Side-chain substitutions in a nanobody against a YdhG-like protein

The target is a bacterial YdhG-like domain-containing protein. Its site is built mostly from strands and loops, and mixes aromatic and aliphatic side chains with charges of both signs.

Target sequence: MSKLSEAEQVAAYIAALDHPLKPQVETLRTIIKSAGPLSERIKWNAPSYYYKEDFVTFNLHDKKAIRLIFHHPSIVAVKSDILEGDWKDRRIVYIKNAEEASSKKAELERIIKDWLQIVGG

Starting nanobody (VHH) sequence: EVQLVESGGRLVRTGGSLRLSCAASGDIFLIYSVGWFRQAPGKEREVVAEISWEEGRTWHADFVKGRFTISRDNAKNTVYLQMNSLKPEDTAVYYCAAEDFDWLDEGYQHWGQGTQVTVSS

Structure prediction before any mutation:
Amino acid sequence: MSKLSEAEQVAAYIAALDHPLKPQVETLRTIIKSAGPLSERIKWNAPSYYYKEDFVTFNLHDKKAIRLIFHHPSIVAVKSDILEGDWKDRRIVYIKNAEEASSKKAELERIIKDWLQIVGG
Amino acid sequence: EVQLVESGGRLVRTGGSLRLSCAASGDIFLIYSVGWFRQAPGKEREVVAEISWEEGRTWHADFVKGRFTISRDNAKNTVYLQMNSLKPEDTAVYYCAAEDFDWLDEGYQHWGQGTQVTVSS
């Protein structure tokens, strides 16, 4: 008997997900995984992405919008119009529909790449 | 639901020391951070110190730096506030509160009932 890997647990979580924006969750997972060497796991009862430290986690309790919570404190050094909020240690990207998932794709990839440069450098 | 119970508040003399405890139970896997707050009679509640649940990153308000230390013991699901060099102006009800990952954009959503600290001359 083998247990599920961290990635298999994320896949199982998403397969069982009852959310109106589930197709966009799948799209965002692909975007995040392709943008750089982030690992995925279930943490805080949601798909969560890390490189040495936790970086971005889905917040799926709101049925009207997917919230991507960028909760590594260094996110405040990443500039982007889609990173919302003025907290000392976190920013949020909101995805409300398929059009937003598509239109924010390139900027999401840039946010992840910029953060990886900050923590890798 | 996350539940928090404070303990350890009592009467102490100026210059004395006291350790407060905040025991967490319930859906503790959702806890992102814990903070200690205080409220003196006739004053607004103010943040004293904060600690991230997983990483143990701390922050302390300037009015307590060098005197108070927040810490946690994950095996006991408990957060502490070590209070040294106590002054009469530290007299207040002390509350612990938790940020729930589902509600990070709305701040602290889970609150204990408070524990009274009284500092006499």

Residues are numbered sequentially along each chain, without an antibody numbering scheme. At the start, the binder's CDR1 meets target His71, CDR2 reaches Lys43, Glu53 and Lys88, and CDR3 spreads from Trp44 and His61 to Arg67 and Arg90. All structures and outcomes here are computed predictions, and none comes from an experiment. Each variant is made from the running best and compared with it.

1. Y32T puts a small polar residue in place of a CDR1 tyrosine that rests against target His71 and hydrogen bonds to its backbone. The variant ranks far worse than the start. The calculation cannot place it reliably on the target, so there are no new contacts to interpret. Threonine may be too short to fill the space of the ring.

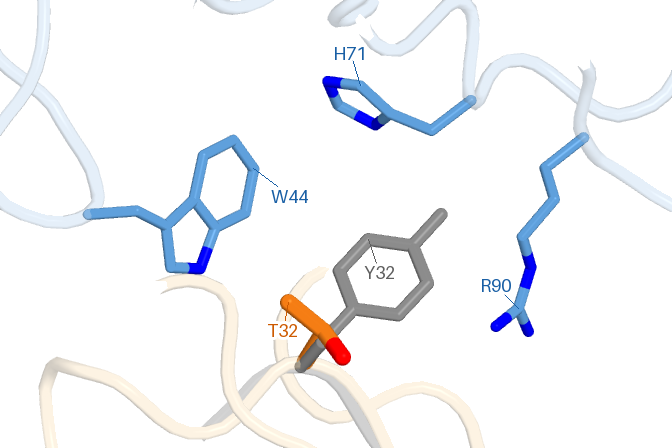
Y32T laid onto the earlier design's pose, with the old side chain gray, the new one orange, and target Trp44, His71 and Arg90 blue. The close-ups each come from a single predicted structure, whose polar contacts are dashed; a bond that most other predictions lack is treated as absent in the text.

2. Y32F removes only the hydroxyl from the same tyrosine, which lies against target His71 and bonds to its backbone. The modelled interface improves, and this variant becomes the running best. Phe32 keeps the His71 contact without the hydrogen bond, while binder Asp105 loses touch with target Ile92. The ring therefore seems to be the useful part, and the hydroxyl may not repay the cost of leaving water.

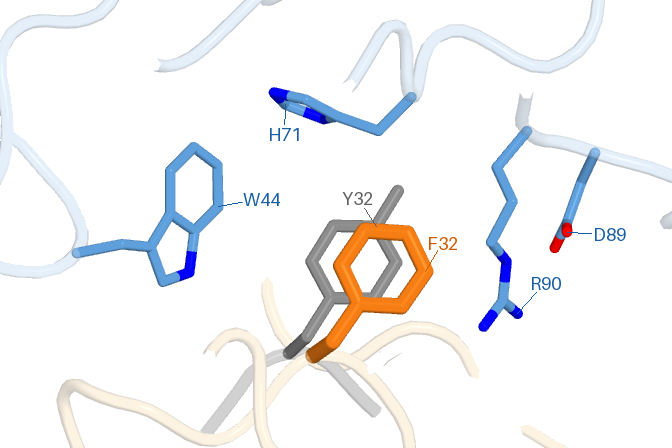
Y32F beside target Trp44, His71, Asp89 and Arg90.

3. E99M replaces a CDR3 glutamate that forms a salt bridge with target Arg90. The ranking is essentially unchanged, and Glu99 stays. Met99 lies against Arg90, binder Phe32 gains contact with target Asp89 and Arg90, and binder Asp102 gains a backbone hydrogen bond to target His61. These additions may offset the lost charge pair.

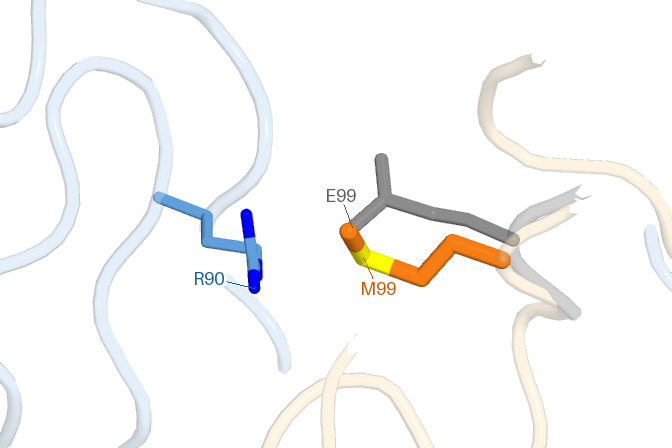
E99M beside target Arg90.

4. F101L changes a CDR3 phenylalanine that sits among target Trp44, Thr57, Ile69 and His71 and makes a backbone hydrogen bond to Asn59. The substitution is expected to hurt and is not kept. Leucine retains the hydrogen bond and the Trp44 and Thr57 contacts but no longer reaches Ile69 or His71. Although hydrophobic, it appears too small to span this patch.

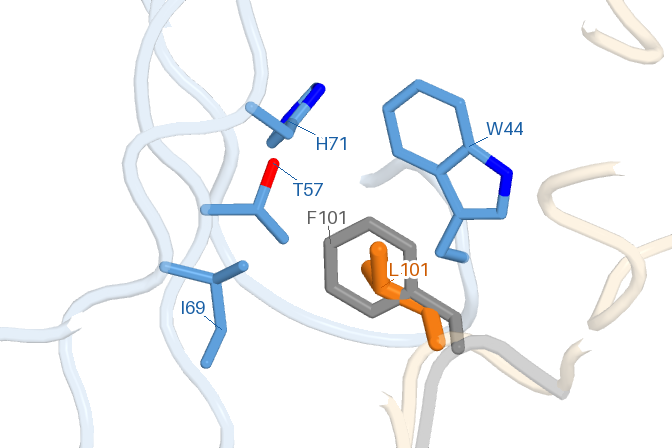
F101L among target Trp44, Thr57, Ile69 and His71.

5. S52R introduces a long, positive side chain in place of a CDR2 serine that has no consistent contact with the target. The variant is predicted to bind more tightly, so S52R joins Y32F in the running best. Arg52 forms a salt bridge with target Asp89 and hydrogen bonds to the backbones of His71 and Asp89. Binder Asp102 also gains a backbone hydrogen bond to target His61. Arginine probably helps by carrying both a complementary charge and hydrogen bond donors across a gap that serine cannot bridge.

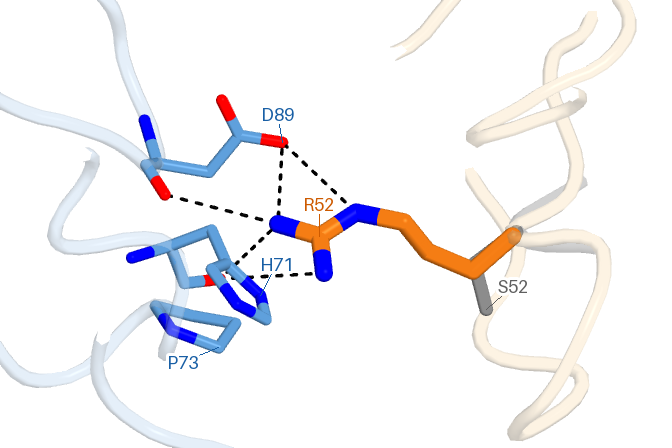
S52R with target His71, Pro73 and Asp89.

6. D105E lengthens a CDR3 aspartate that, in the running best, pairs with target Arg67 and touches Trp87 and Ile92. The calculation shows no clear preference, so Asp105 remains. Glutamate keeps the salt bridge and the Trp87 contact but leaves Ile92. Around target Arg90, binder Phe32 gains a contact and Leu104 loses its backbone hydrogen bond. Either acid seems able to serve Arg67.

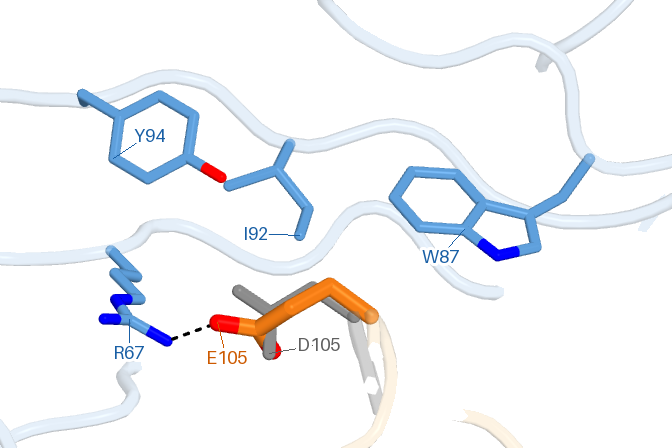
D105E with target Arg67, Trp87, Ile92 and Tyr94.

7. F32T exchanges the CDR1 ring lying against target His71 for threonine, now with binder Arg52 present. It is strongly disfavored by the calculation and is dropped. No dependable bound arrangement emerges. Because threonine fares this way in both backgrounds, the contacts made by Arg52 apparently cannot make up for a missing ring at position 32.

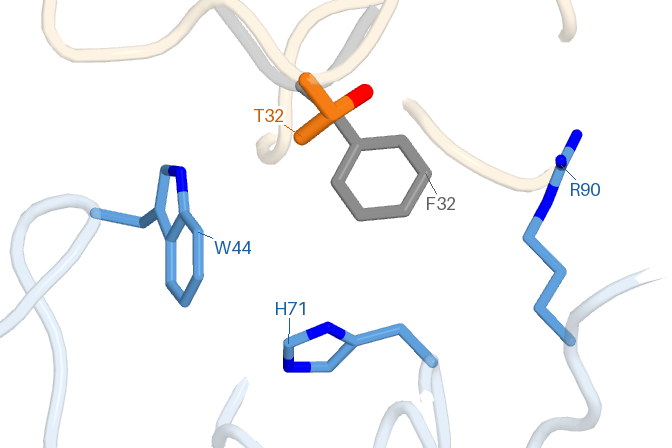
F32T laid onto the earlier design's pose, with target Trp44, His71 and Arg90.

8. L30N places a polar amide where a CDR1 leucine only grazes target Trp44 and Asn45. The variant ranks about level with the running best, which keeps Leu30. Asn30 just brushes Trp44. The position probably lies too near the edge of the interface for this change to matter.

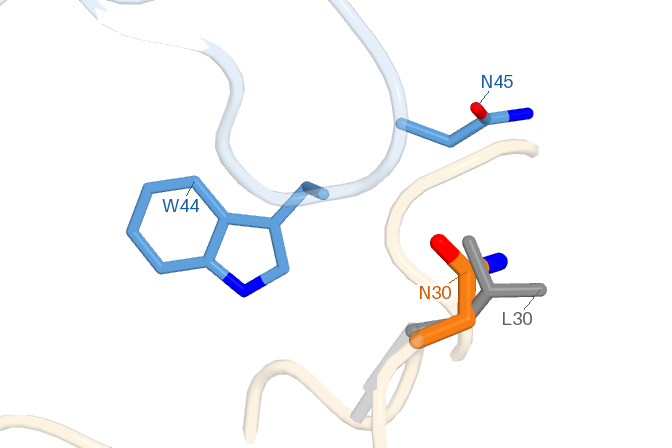
L30N near target Trp44 and Asn45.

9. W59Y swaps a CDR2 tryptophan, which leans against target Lys88, for a smaller aromatic residue. Predicted binding is much the same, and Trp59 is retained. Tyrosine makes only glancing contact with Lys88, which suggests that close packing against this lysine contributes little.

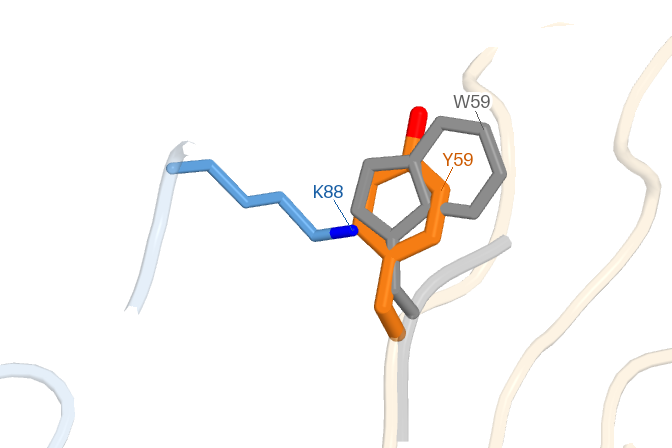
W59Y beside target Lys88.

10. R57W replaces a CDR2 arginine that forms a salt bridge with target Glu53 and touches Pro73. The modelled interface neither improves nor deteriorates appreciably, and the running best stands. Tryptophan lies against target Glu53, His72 and Pro73, and binder Phe32 gains contact with target Arg90. Backbone hydrogen bonds are lost from binder Ile31 to target Trp44 and from binder Leu104 to Arg90. The broader packing may roughly balance the lost polar interactions.

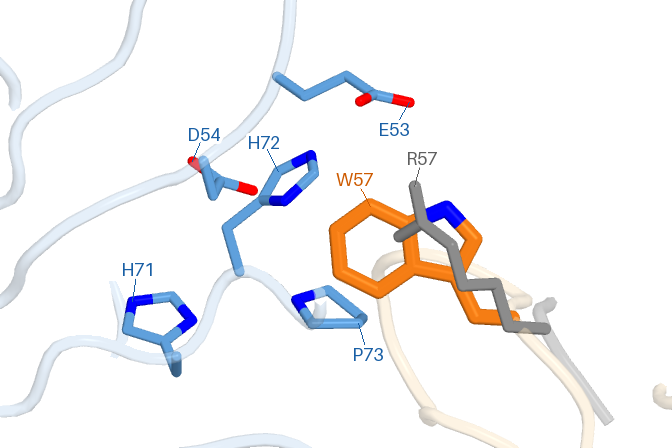
R57W with target Glu53, Asp54, His71, His72 and Pro73.

11. W103V puts a short, branched side chain in place of the CDR3 tryptophan that rests on target His61. The variant is predicted to bind more weakly and is set aside. Valine loses His61 and only skims target Asn59, and the neighboring binder Asp102 loses its backbone hydrogen bond to His61. The large ring probably both covers the histidine and steadies this stretch of the loop.

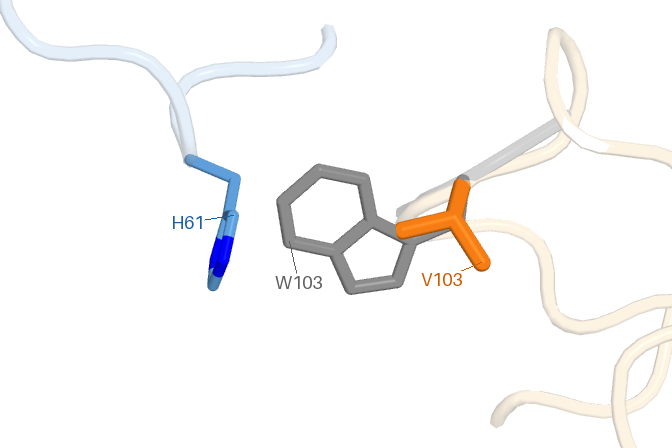
W103V beside target His61.

12. E99W brings a bulky aromatic residue to the CDR3 position where glutamate pairs with target Arg90. It ranks worse, and Glu99 again stays. Tryptophan contacts target Trp87 and Arg90, while binder Phe32, Leu104 and Asp105 gain interactions with target Arg90, Ile69 and Tyr94, respectively. The salt bridge and the backbone hydrogen bond from Leu104 to Arg90 disappear. These contacts do not readily explain the result, since each loss is tolerated in another variant. The rigid ring may simply fit less easily than flexible methionine.

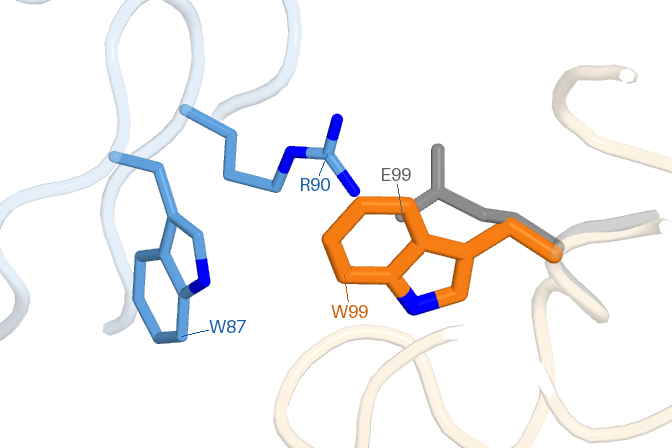
E99W with target Trp87 and Arg90.

13. L104Q substitutes a polar amide for a CDR3 leucine that lies along target Arg90 and makes a backbone hydrogen bond to it. The modelled interface deteriorates sharply, and the variant is discarded. Gln104 leaves Arg90 and meets target His61 instead. Binder Trp103 loses His61, Asp102 loses its backbone hydrogen bond to target Asn59, and Glu54 loses its salt bridge with target Lys43. New contacts from binder Phe32, Glu55 and Arg57 do not compensate. Such widespread change suggests that leucine helps hold CDR3 in position.

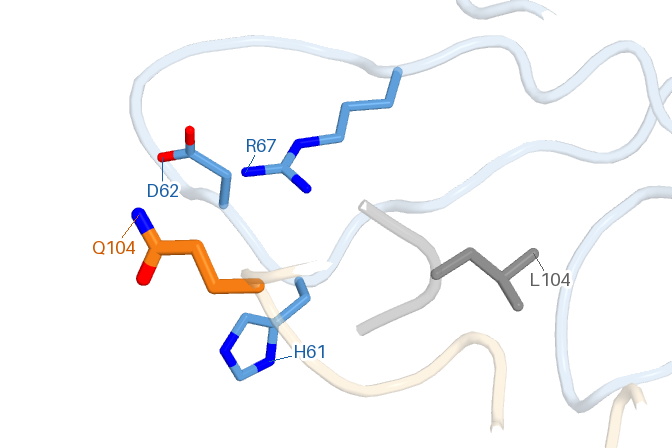
L104Q with the old binder laid onto the new pose, showing target His61, Asp62 and Arg67.

14. R52Y replaces the CDR2 arginine that pairs with target Asp89 and bonds to the backbones of His71 and Asp89. The substitution is disfavored by the calculation, so Arg52 is kept. Tyrosine hydrogen bonds to Asp89 but lacks the salt bridge and the link to His71. As with serine, a neutral hydroxyl seems unable to match a charged group that donates hydrogen bonds in several directions.

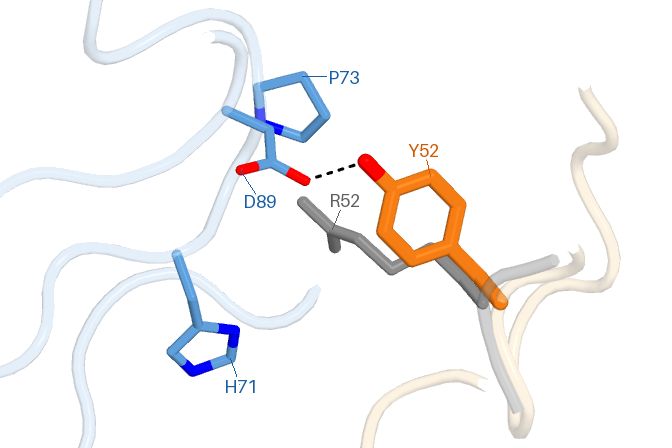
R52Y with target His71, Pro73 and Asp89.

15. F101N sets a small polar residue where the CDR3 phenylalanine meets target Trp44, Thr57, Ile69 and His71. The variant is predicted to bind far more weakly and is not carried forward. Asn101 keeps only Trp44. Binder Leu104 trades target Arg90 for Ile69, and the links from binder Glu54 to target Lys43 and from binder Asp102 to target His61 break. The decline from phenylalanine through leucine to asparagine suggests that both size and nonpolar character count here.

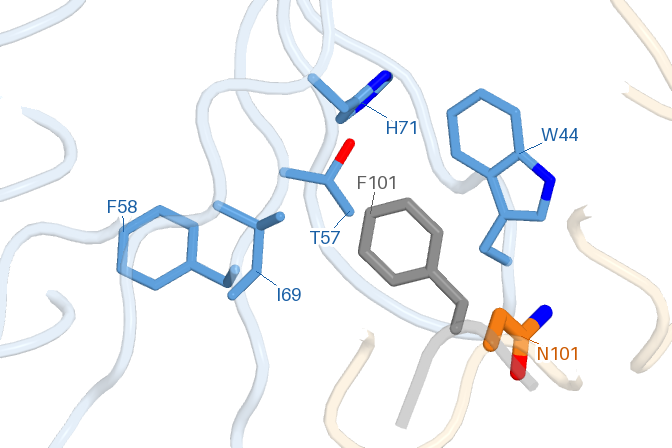
F101N among target Trp44, Thr57, Phe58, Ile69 and His71.

16. R57Y puts tyrosine in place of the CDR2 arginine that pairs with target Glu53 and touches Pro73. The substitution is expected to help, and the variant becomes the running best. Tyr57 gives up the salt bridge, keeps Pro73 and hydrogen bonds to target His72. Binder Glu55 gains contact with target Trp44 and a hydrogen bond to His71, and binder Phe32 reaches target Arg90. Binder Ile31 loses its backbone hydrogen bond to Trp44, and Glu54 its salt bridge with target Lys43. Since tryptophan brings no net gain here, the benefit may come from a smaller ring with a well-placed hydroxyl, or from the accompanying adjustment of CDR2.

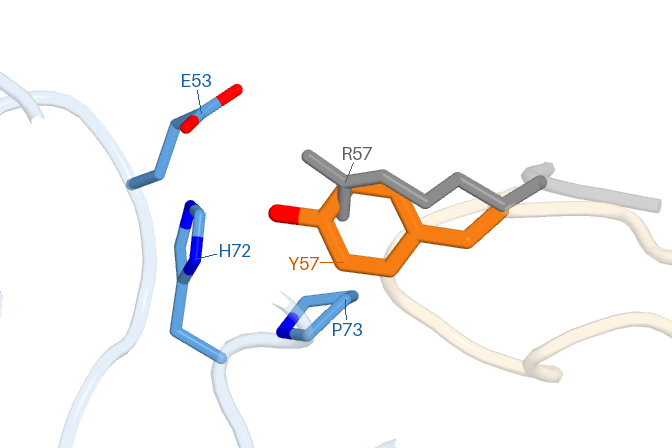
R57Y with target Glu53, His72 and Pro73.

The best design overall carries Y32F, S52R and R57Y. It ranks far better than the start, and its interface is predicted with confidence.

Final nanobody sequence: EVQLVESGGRLVRTGGSLRLSCAASGDIFLIFSVGWFRQAPGKEREVVAEIRWEEGYTWHADFVKGRFTISRDNAKNTVYLQMNSLKPEDTAVYYCAAEDFDWLDEGYQHWGQGTQVTVSS

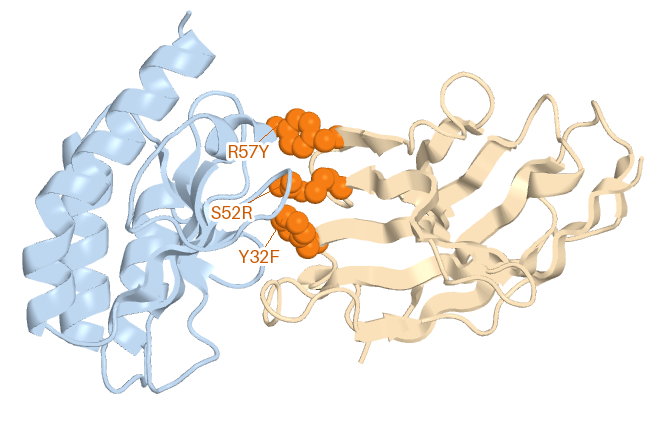
The whole final complex, with the target pale blue, the binder pale orange, and the side chains changed by Y32F, S52R and R57Y as orange spheres.

For this target, the predictions favor a binder with aromatic and nonpolar side chains at the heart of the interface. Binder position 32 needs a ring against target His71, with phenylalanine preferred to tyrosine. In CDR3, Phe101 spans target Trp44, Thr57, Ile69 and His71, Trp103 covers target His61, and Leu104 lies along target Arg90. In CDR2, the predictions favor arginine at 52, which reaches target Asp89 and the His71 backbone, and tyrosine at 57, which bonds to target His72 beside Pro73.

The calculation is more permissive elsewhere. It accepts either acid at binder position 105 opposite target Arg67, glutamate or methionine at 99, asparagine at 30 and tyrosine at 59. The choices it argues against are smaller side chains in place of the rings at 32, 101 and 103, a polar amide at 104, the bulk of tryptophan at 99, and loss of the arginine at 52. The largest predicted penalties come from putting threonine or an amide where the binder presents nonpolar surface, at positions 32, 101 and 104.